A binder for this bacteriocin, a member of the lactococcin 972 family from Lactobacillaceae, faces a chemically mixed surface: strands that carry basic and aromatic side chains close together, loops with further aromatic rings, and a largely nonpolar helical segment. All structures and outcomes here are computed rather than measured, so every effect on binding is a prediction.

Target sequence: MNIKKTAIVLLASTSLGISIGSTINQNTAQAFSWHSSAIPTKLQGYWYATANHHQGVGIYRHYIRYSGEKAAHITKWRYAGNHFYKFHYTHSGGFTILLHYFGPHKITMDSFWHSYFR

Starting binder sequence: SPKAAKAAALKVMLEAMLIMAILMYEQSKKDAKKHPDDKDAELKVMKELEALGKRMSAAEDSNDLALVIEEAPKIAKEFKGTVEAYAKLN

Folding the sequences together gives this model.
């Protein structure tokens, strides 16, 4: 996706949400469905925090655990296009986790500044 | 409920804006390295995107429907301004 061209198209739109949704949702309907299956294998493993290599996040079949925290049991996950994944967990109060997969050695979780590597 | 339906539609918009904000942030980081003369402008856009992204995420995840209905349009308006600044950069 050409991000600069997409940004220009968004400026011409009267509704940013519709324009962004059309551009991002070029994938199949199945790619946007929620799944109760195991988290995709390529995301699984332990990822070290770039900012502090003594911290990290473990991603496993049905749970995600940030270092120093209790494990979050993942009830469902969804592909959100452009290598983004969303996770629902138990007792979240509606909160979700957003992961951007850059490749086998880099992801970000929940925020832009929290990158992780392995 | 009409209020719940409105909030749900705004949450779809918030998710889409957040994904776009993250993609723009990463592109601006690459562009700042390629065009040192634009570095300060790219970093300013990145800072705006980061602040907006936090607000987008918080609103999307909120169970306070009134908060979502009030905040989402404000976020969208501010995001449009950041998109304008971003679109001017190489």
């Amino acid at each position: 996706m050409n991000i600069k061209k997409t940004a220009i198209v968004l400026l011409a739109s009267t509704s940013l949400g519709i324009s962004i949704g059309s551009t991002i949702n070029q994938n199949t309907a199945q790619a946007f469905s929620w799944h109760s299956s195991a988290i995709p294998t390529k995301l699984q493993g332990y990822w070290y925090a770039t900012a502090n290599h003594h911290q990290g996040v473990g991603i496993y079949r049905h749970y995600i655990r940030y270092s120093g925290e209790k494990a979050a049991h993942i009830t469902k996950w969804r592909y959100a296009g452009n290598h983004f994944y969303k996770f629902h967990y138990t007792h979240s109060g509606g909160f979700t986790i957003l992961l951007h997969y850059f490749g086998p050695h880099k992801i970000t979780m929940d925020s832009f500044w929290h990158s992780y590597f392995r | 409920s009409p209020k719940a339906a409105k909030a749900a539609a705004l949450k779809v918009m918030l998710e889409a804006m957040l994904i776009m904000a993250i993609l723009m942030y990463e592109q601006s980081k690459k562009d700042a390295k390629k065009h040192p003369d634009d570095k300060d402008a790219e970093l300013k856009v990145m800072k705006e995107l980061e602040a907006l992204g936090k607000r987008m995420s918080a609103a999307e995840d909120s169970n306070d429907l009134a908060l979502v209905i009030e905040e989402a349009p404000k976020i969208a308006k501010e995001f449009k301004g950041t998109v304008e600044a971003y679109a001017k950069l190489n």

The binder has three helices, and residues belong to it unless marked as the target's. On helix 1, Glu15 forms salt bridges with target Arg78 and Lys86, while Leu18, Ile19, Ala21, Ile22 and Leu23 cover a patch around target Phe84, Leu98 and Phe112. On helix 2, Glu60 pairs with target Lys86, and Asp61 hydrogen-bonds to target Thr96. This starting sequence is the first running best.

In design 1, E15R and M20I within the binding region are predicted to disfavor binding strongly. The model cannot place this variant reliably, so its contacts are unknown. Met20 has no consistent partner beforehand, whereas Glu15 pairs with target Arg78 and Lys86. An arginine there would plausibly be repelled, although neither substitution is tested alone.

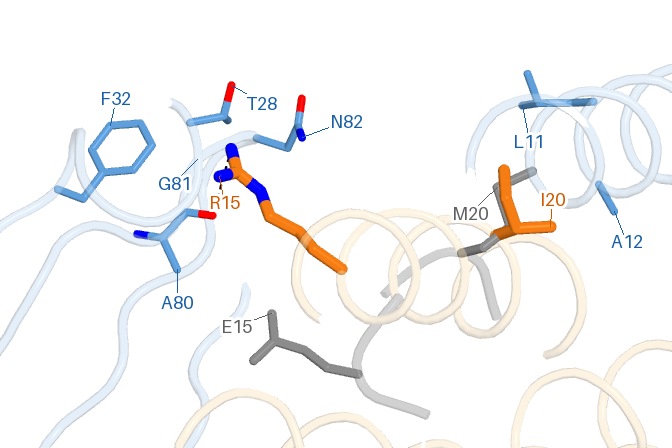
E15R and M20I with target Leu11, Ala12, Ala80 and Asn82, showing old side chains in gray, new ones in orange and target residues in blue. Here and below, any dashes link polar atoms that lie close in one sampled model; a bond that most other predictions lack is treated as absent in the text.

In design 2, the L18I, E50D and K54Y variant, modelled binding is far weaker than in the running best. Originally Leu18 rests on target Leu98 and Phe112, Glu50 lies against target Trp113, and Lys54 grazes the same ring. Reshaping all three may spoil the fit, but no dependable complex emerges to show how.

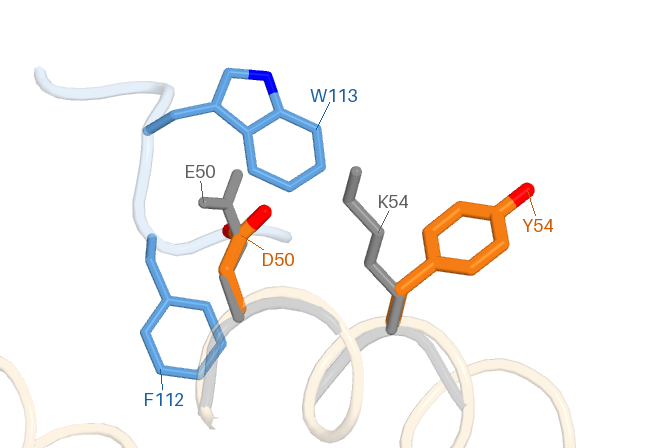
E50D and K54Y, overlaid on the earlier pose, with target Phe112 and Trp113.

Taken together, A16L and E26Y in design 3 appear to disfavor predicted binding sharply. Ala16 has no regular contact, and Glu26 lies against target Phe102. Both replacements add bulk to helix 1, so crowding is possible, but the variant's placement is too uncertain to tell.

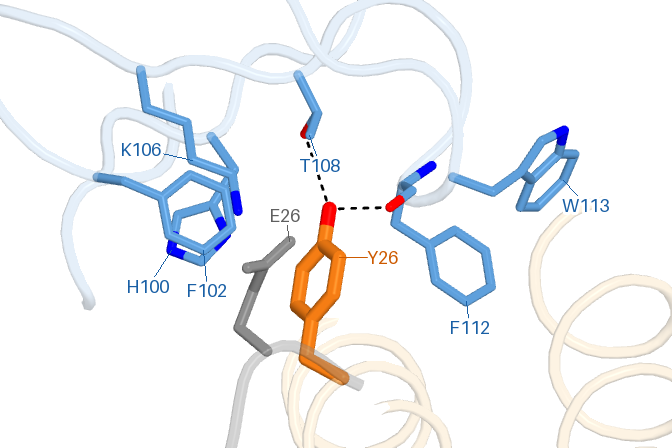
E26Y with target His100, Phe102 and Phe112.

Design 4 places A21I within the binding region and is computed to disfavor binding heavily. The methyl group of Ala21 sits against target Phe112, and with isoleucine no convincing binding mode is found. The likely reading is that the ring leaves no room for a larger, β-branched side chain.

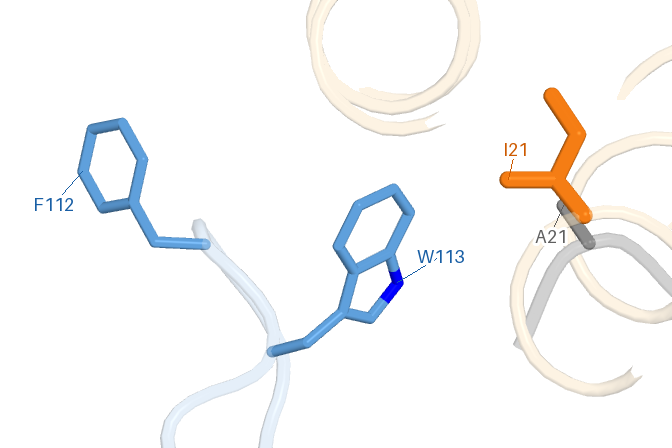
A21I with target Phe112 and Trp113.

With E15D and L18I, design 5 is expected to bind much more weakly than the running best. Aspartate keeps the charge but has less reach toward target Arg78 and Lys86, and isoleucine presents a different shape to target Leu98 and Phe112. Either conservative change could be responsible, and the new contacts cannot be modelled reliably.

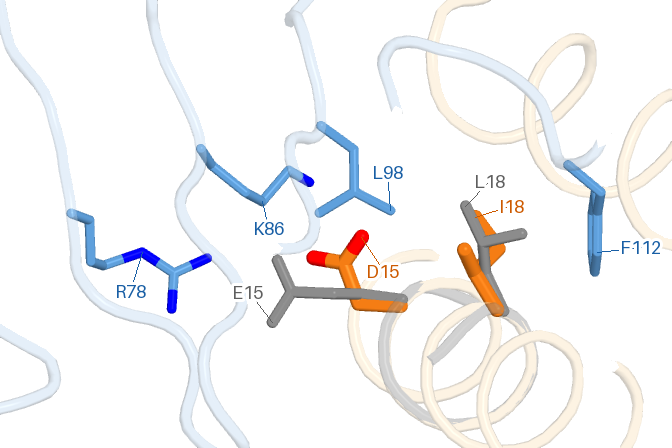
E15D and L18I, overlaid on the earlier pose, with target Arg78, Lys86, Leu98 and Phe112.

As a pair, V12A and A32I in design 6 appear to favor predicted binding. Neither helix 1 position contacts the target consistently, before or after. Met20 gains a contact with target Ile3, but the contacts do not explain what either substitution contributes. Both are carried forward in the new running best.

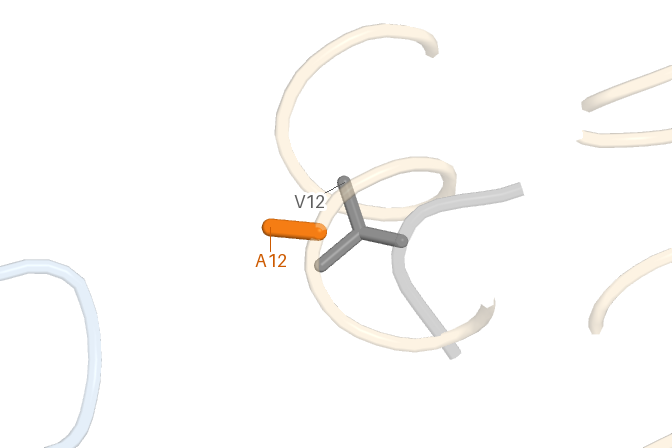
V12A, with no target residue near enough to draw.

In design 7, S57K within the binding region favors modelled binding. Ser57 on helix 2 has no lasting partner, whereas lysine hydrogen-bonds to the backbone and side chain of target Thr96, and Asp61 now also packs against that residue. The longer side chain probably delivers a donor across a gap that serine cannot span. S57K joins the running best.

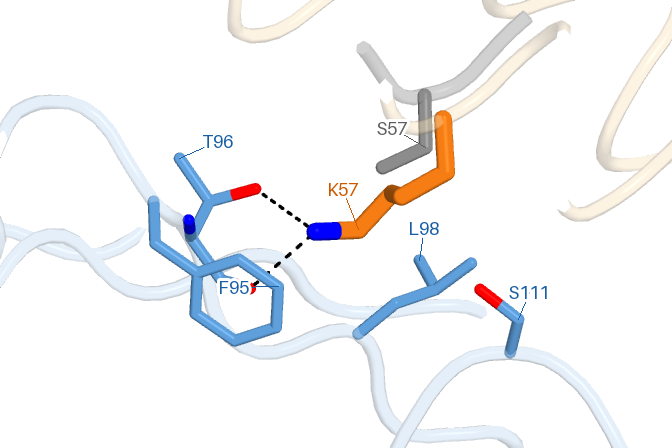
S57K with target Phe95, Thr96 and Leu98.

In design 8, the A87Q variant, predicted binding is about as strong as in the running best. Ala87 on helix 3 only brushes target Lys4, Ile8 and Leu11. Gln87 meets target Val9 and forms a backbone-to-backbone hydrogen bond with target Asn2. The binder shifts, gaining contacts at Ala16 and Ile19 but losing others at Met20 and Leu23, changes that may cancel. A87Q is not retained.

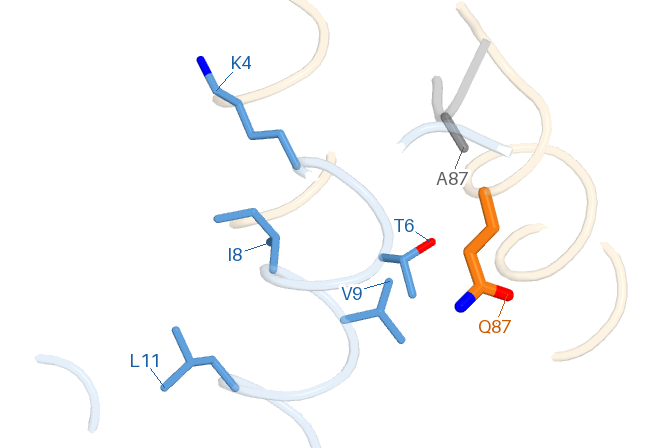
A87Q with target Lys4, Ile8, Val9 and Leu11.

Considered jointly, A9K and I22H in design 9 appear to disfavor computed binding. Position 9 loses a marginal contact with target Thr23. Ile22 lies against target Phe84, Ser111 and Phe112, and in a shifted pose histidine lies among target Phe84, Leu98 and Phe112. Burying a polar ring there may be costly, and Lys29 also approaches the like charge of target Lys106.

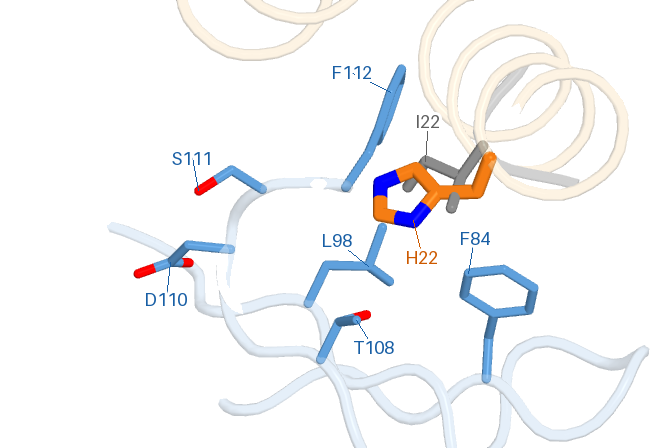
I22H with target Phe84, Leu98 and Phe112.

Design 10 combines A12Q, E60Y and K80V, which are predicted to disfavor binding strongly. Positions 12 and 80 make little or no contact in either form. Tyr60 hydrogen-bonds to and rests against target Lys86, but cannot reproduce the glutamate's salt bridge. That loss may matter, as may the loss of the bond between Lys57 and the side chain of target Thr96.

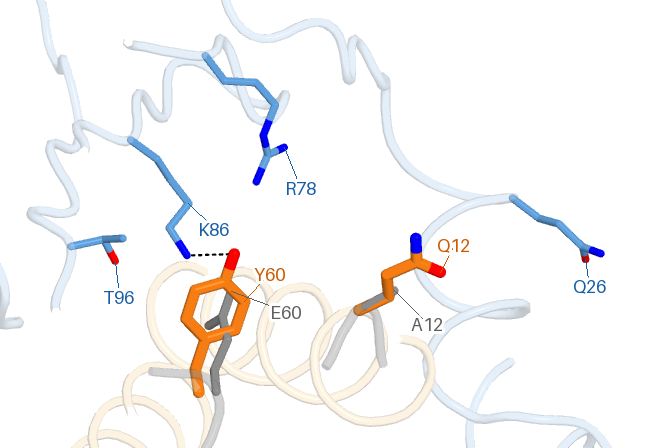
E60Y and A12Q with target Gln26, Arg78, Lys86 and Thr96.

In design 11, carrying A9L, L18V and E60P, the modelled association is far weaker than in the running best. Position 9 stays peripheral, while the shorter Val18 scarcely reaches target Leu98. Proline removes the Glu60 salt bridge and may distort helix 2. Asp61 takes over the pairing with target Lys86, but Lys57 lets go of target Thr96.

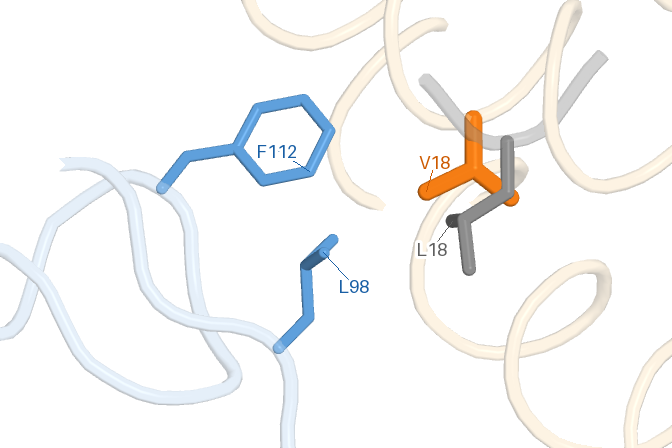
L18V with target Leu98 and Phe112.

Taken on its own, E60K in design 12 appears to disfavor predicted binding severely. It replaces the acidic partner of target Lys86 with another positive charge, and no trustworthy pose results. This isolates position 60 as sensitive. Since tyrosine and proline there also accompany large losses, the salt bridge is probably important.

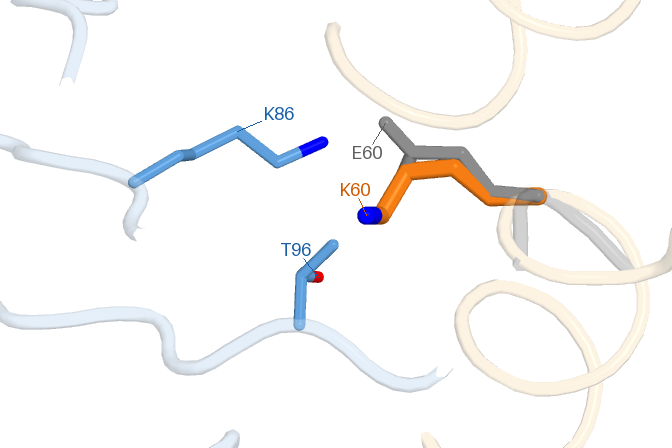
E60K, overlaid on the earlier pose, with target Lys86 and Thr96.

In design 13, E26H, K54D and D61E within the binding region are expected to disfavor binding greatly. Position 26 leaves target His100 and Phe102 for the backbone of target Phe112, and position 54 loses its faint contact with target Trp113. Glu61 still hydrogen-bonds to target Thr96, but Lys57 releases that residue's side chain and pairs with target Asp110. The cost may be spread across these rearrangements.

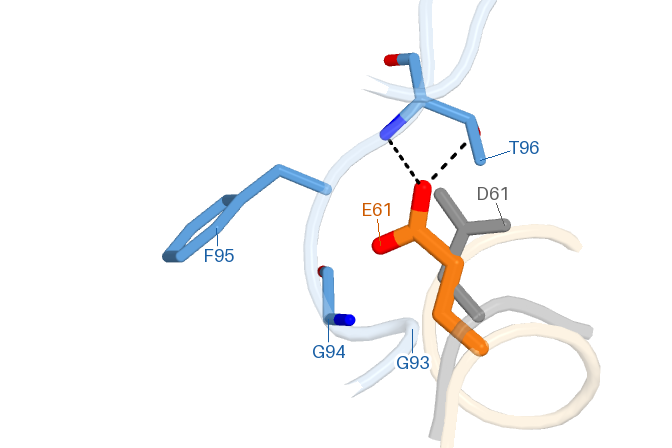
D61E with target Gly94, Phe95 and Thr96.

In design 14, the M20A, E26H and N63T variant, computed binding is weaker than in the running best. Position 20 trades target Thr6, Ala7 and Ile20 for target Leu11 and Ala12, and nearby helix 1 residues move from target Ile3 to target Ile8. Loop position 63 loses a slight contact with target Gly93. His26 stays on target Phe102 but lacks the glutamate's hydrogen bond to target His100, a possible source of the decline.

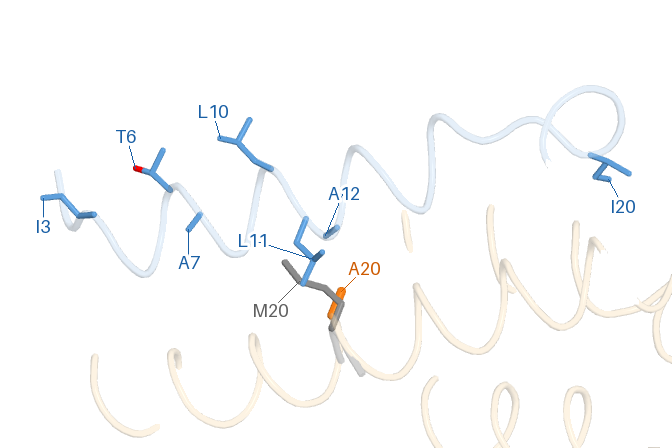
M20A with target Thr6, Ala7, Leu11, Ala12 and Ile20.

By itself, A12T in design 15 appears binding-neutral in the prediction. Neither alanine nor threonine engages the target consistently, which suggests that this position tolerates a small polar group. The running best keeps Ala12.

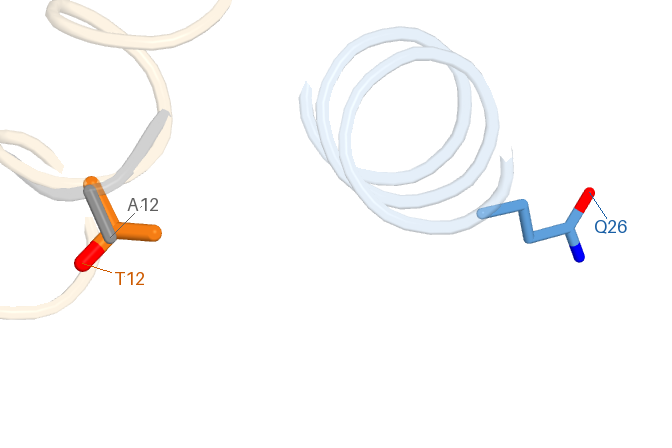
A12T with target Gln26.

Design 16 introduces D61K and V83I within the binding region, and they strongly disfavor modelled binding. Ile83 keeps the valine's contacts with target Ala7 and Leu11 and adds target Leu16. Lys61 holds the backbone of target Thr96 but loses its side chain and pairs with target Asp110, while Lys57 leaves target Thr96 altogether. A second lysine one turn from Lys57 plausibly disrupts this network, despite the new salt bridge.

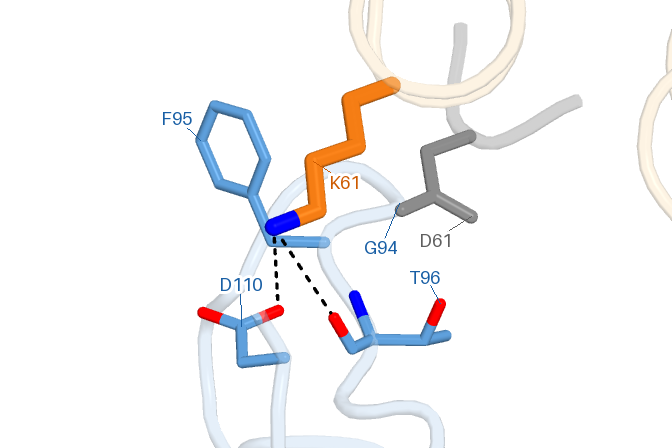
D61K with target Phe95, Thr96 and Asp110.

In design 17, the M17Q, M20A and Q27N variant, predicted binding is stronger than in the running best. Met17 only skims target Ile20, whereas glutamine lies against target Ser15 and hydrogen-bonds to its backbone. The pose shifts, with Ala20 settling on target Leu11 and Ala12, and positions 23, 24 and 27 moving from target Ile3 to target Ile8. Design 14 shares M20A and a similar shift yet fares worse, so the accompanying residues, perhaps Gln17 and an intact Glu26, seem to matter. All three substitutions are carried forward.

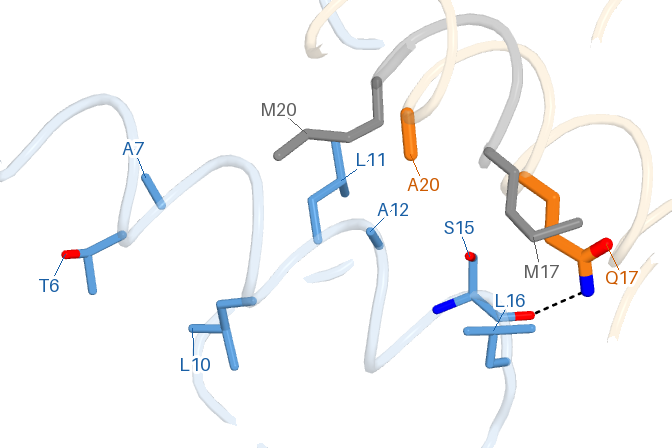
M17Q and M20A with target Leu11, Ala12, Ser15 and Leu16.

Taken alone, K29R in design 18 appears neutral for computed binding. Lys29 has no persistent contact, and arginine merely grazes target Trp113, so exchanging one basic residue for another at this edge probably changes little. Lys29 is kept.

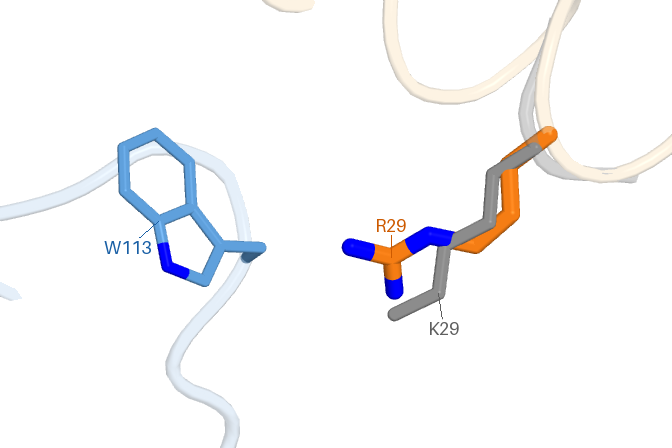
K29R with target Trp113.

The best design overall is design 17, which carries V12A, M17Q, M20A, Q27N, A32I and S57K. Its interface is modelled with confidence, and its predicted binding is far better than that of the starting sequence.

Final binder sequence: SPKAAKAAALKAMLEAQLIAAILMYENSKKDIKKHPDDKDAELKVMKELEALGKRMKAAEDSNDLALVIEEAPKIAKEFKGTVEAYAKLN

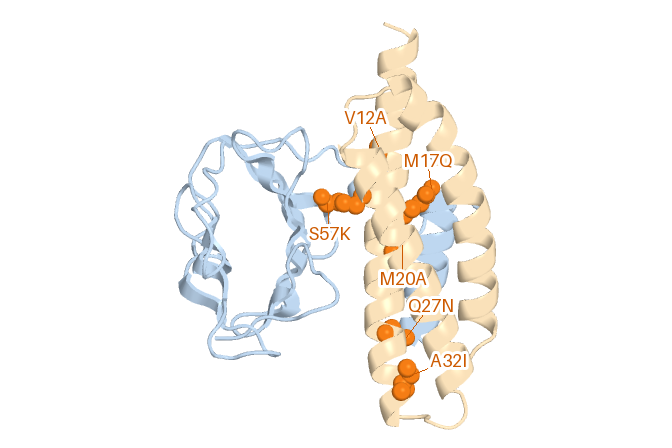
The final complex, with the target in pale blue, the binder in pale orange and side chains that differ from the start as orange spheres.

The predictions favor a nonpolar face on helix 1 bordered by well-placed polar groups. Leu18, Ile19, Ile22 and Leu23 cover the patch around target Phe84, Leu98 and Phe112, with a small residue at position 21. Glutamates at 15 and 60 meet the basic patch of target Arg78 and Lys86, Glu26 bonds to target His100, and a long donor at 57 joins Asp61 at target Thr96. Along the target's helical segment, Gln17, Ala20 and Asn27 are favored as a set, beside packing from helix 3.

The clearest changes to avoid are β-branched bulk at 21 and positive charge at 60. With less certainty, because they arise only in combinations, the predictions also argue against β-branching at 18, a polar ring at 22, and replacing Glu15, Glu26 or Asp61. Even where a substitution adds a salt bridge, they favor keeping Lys57 bonded to target Thr96.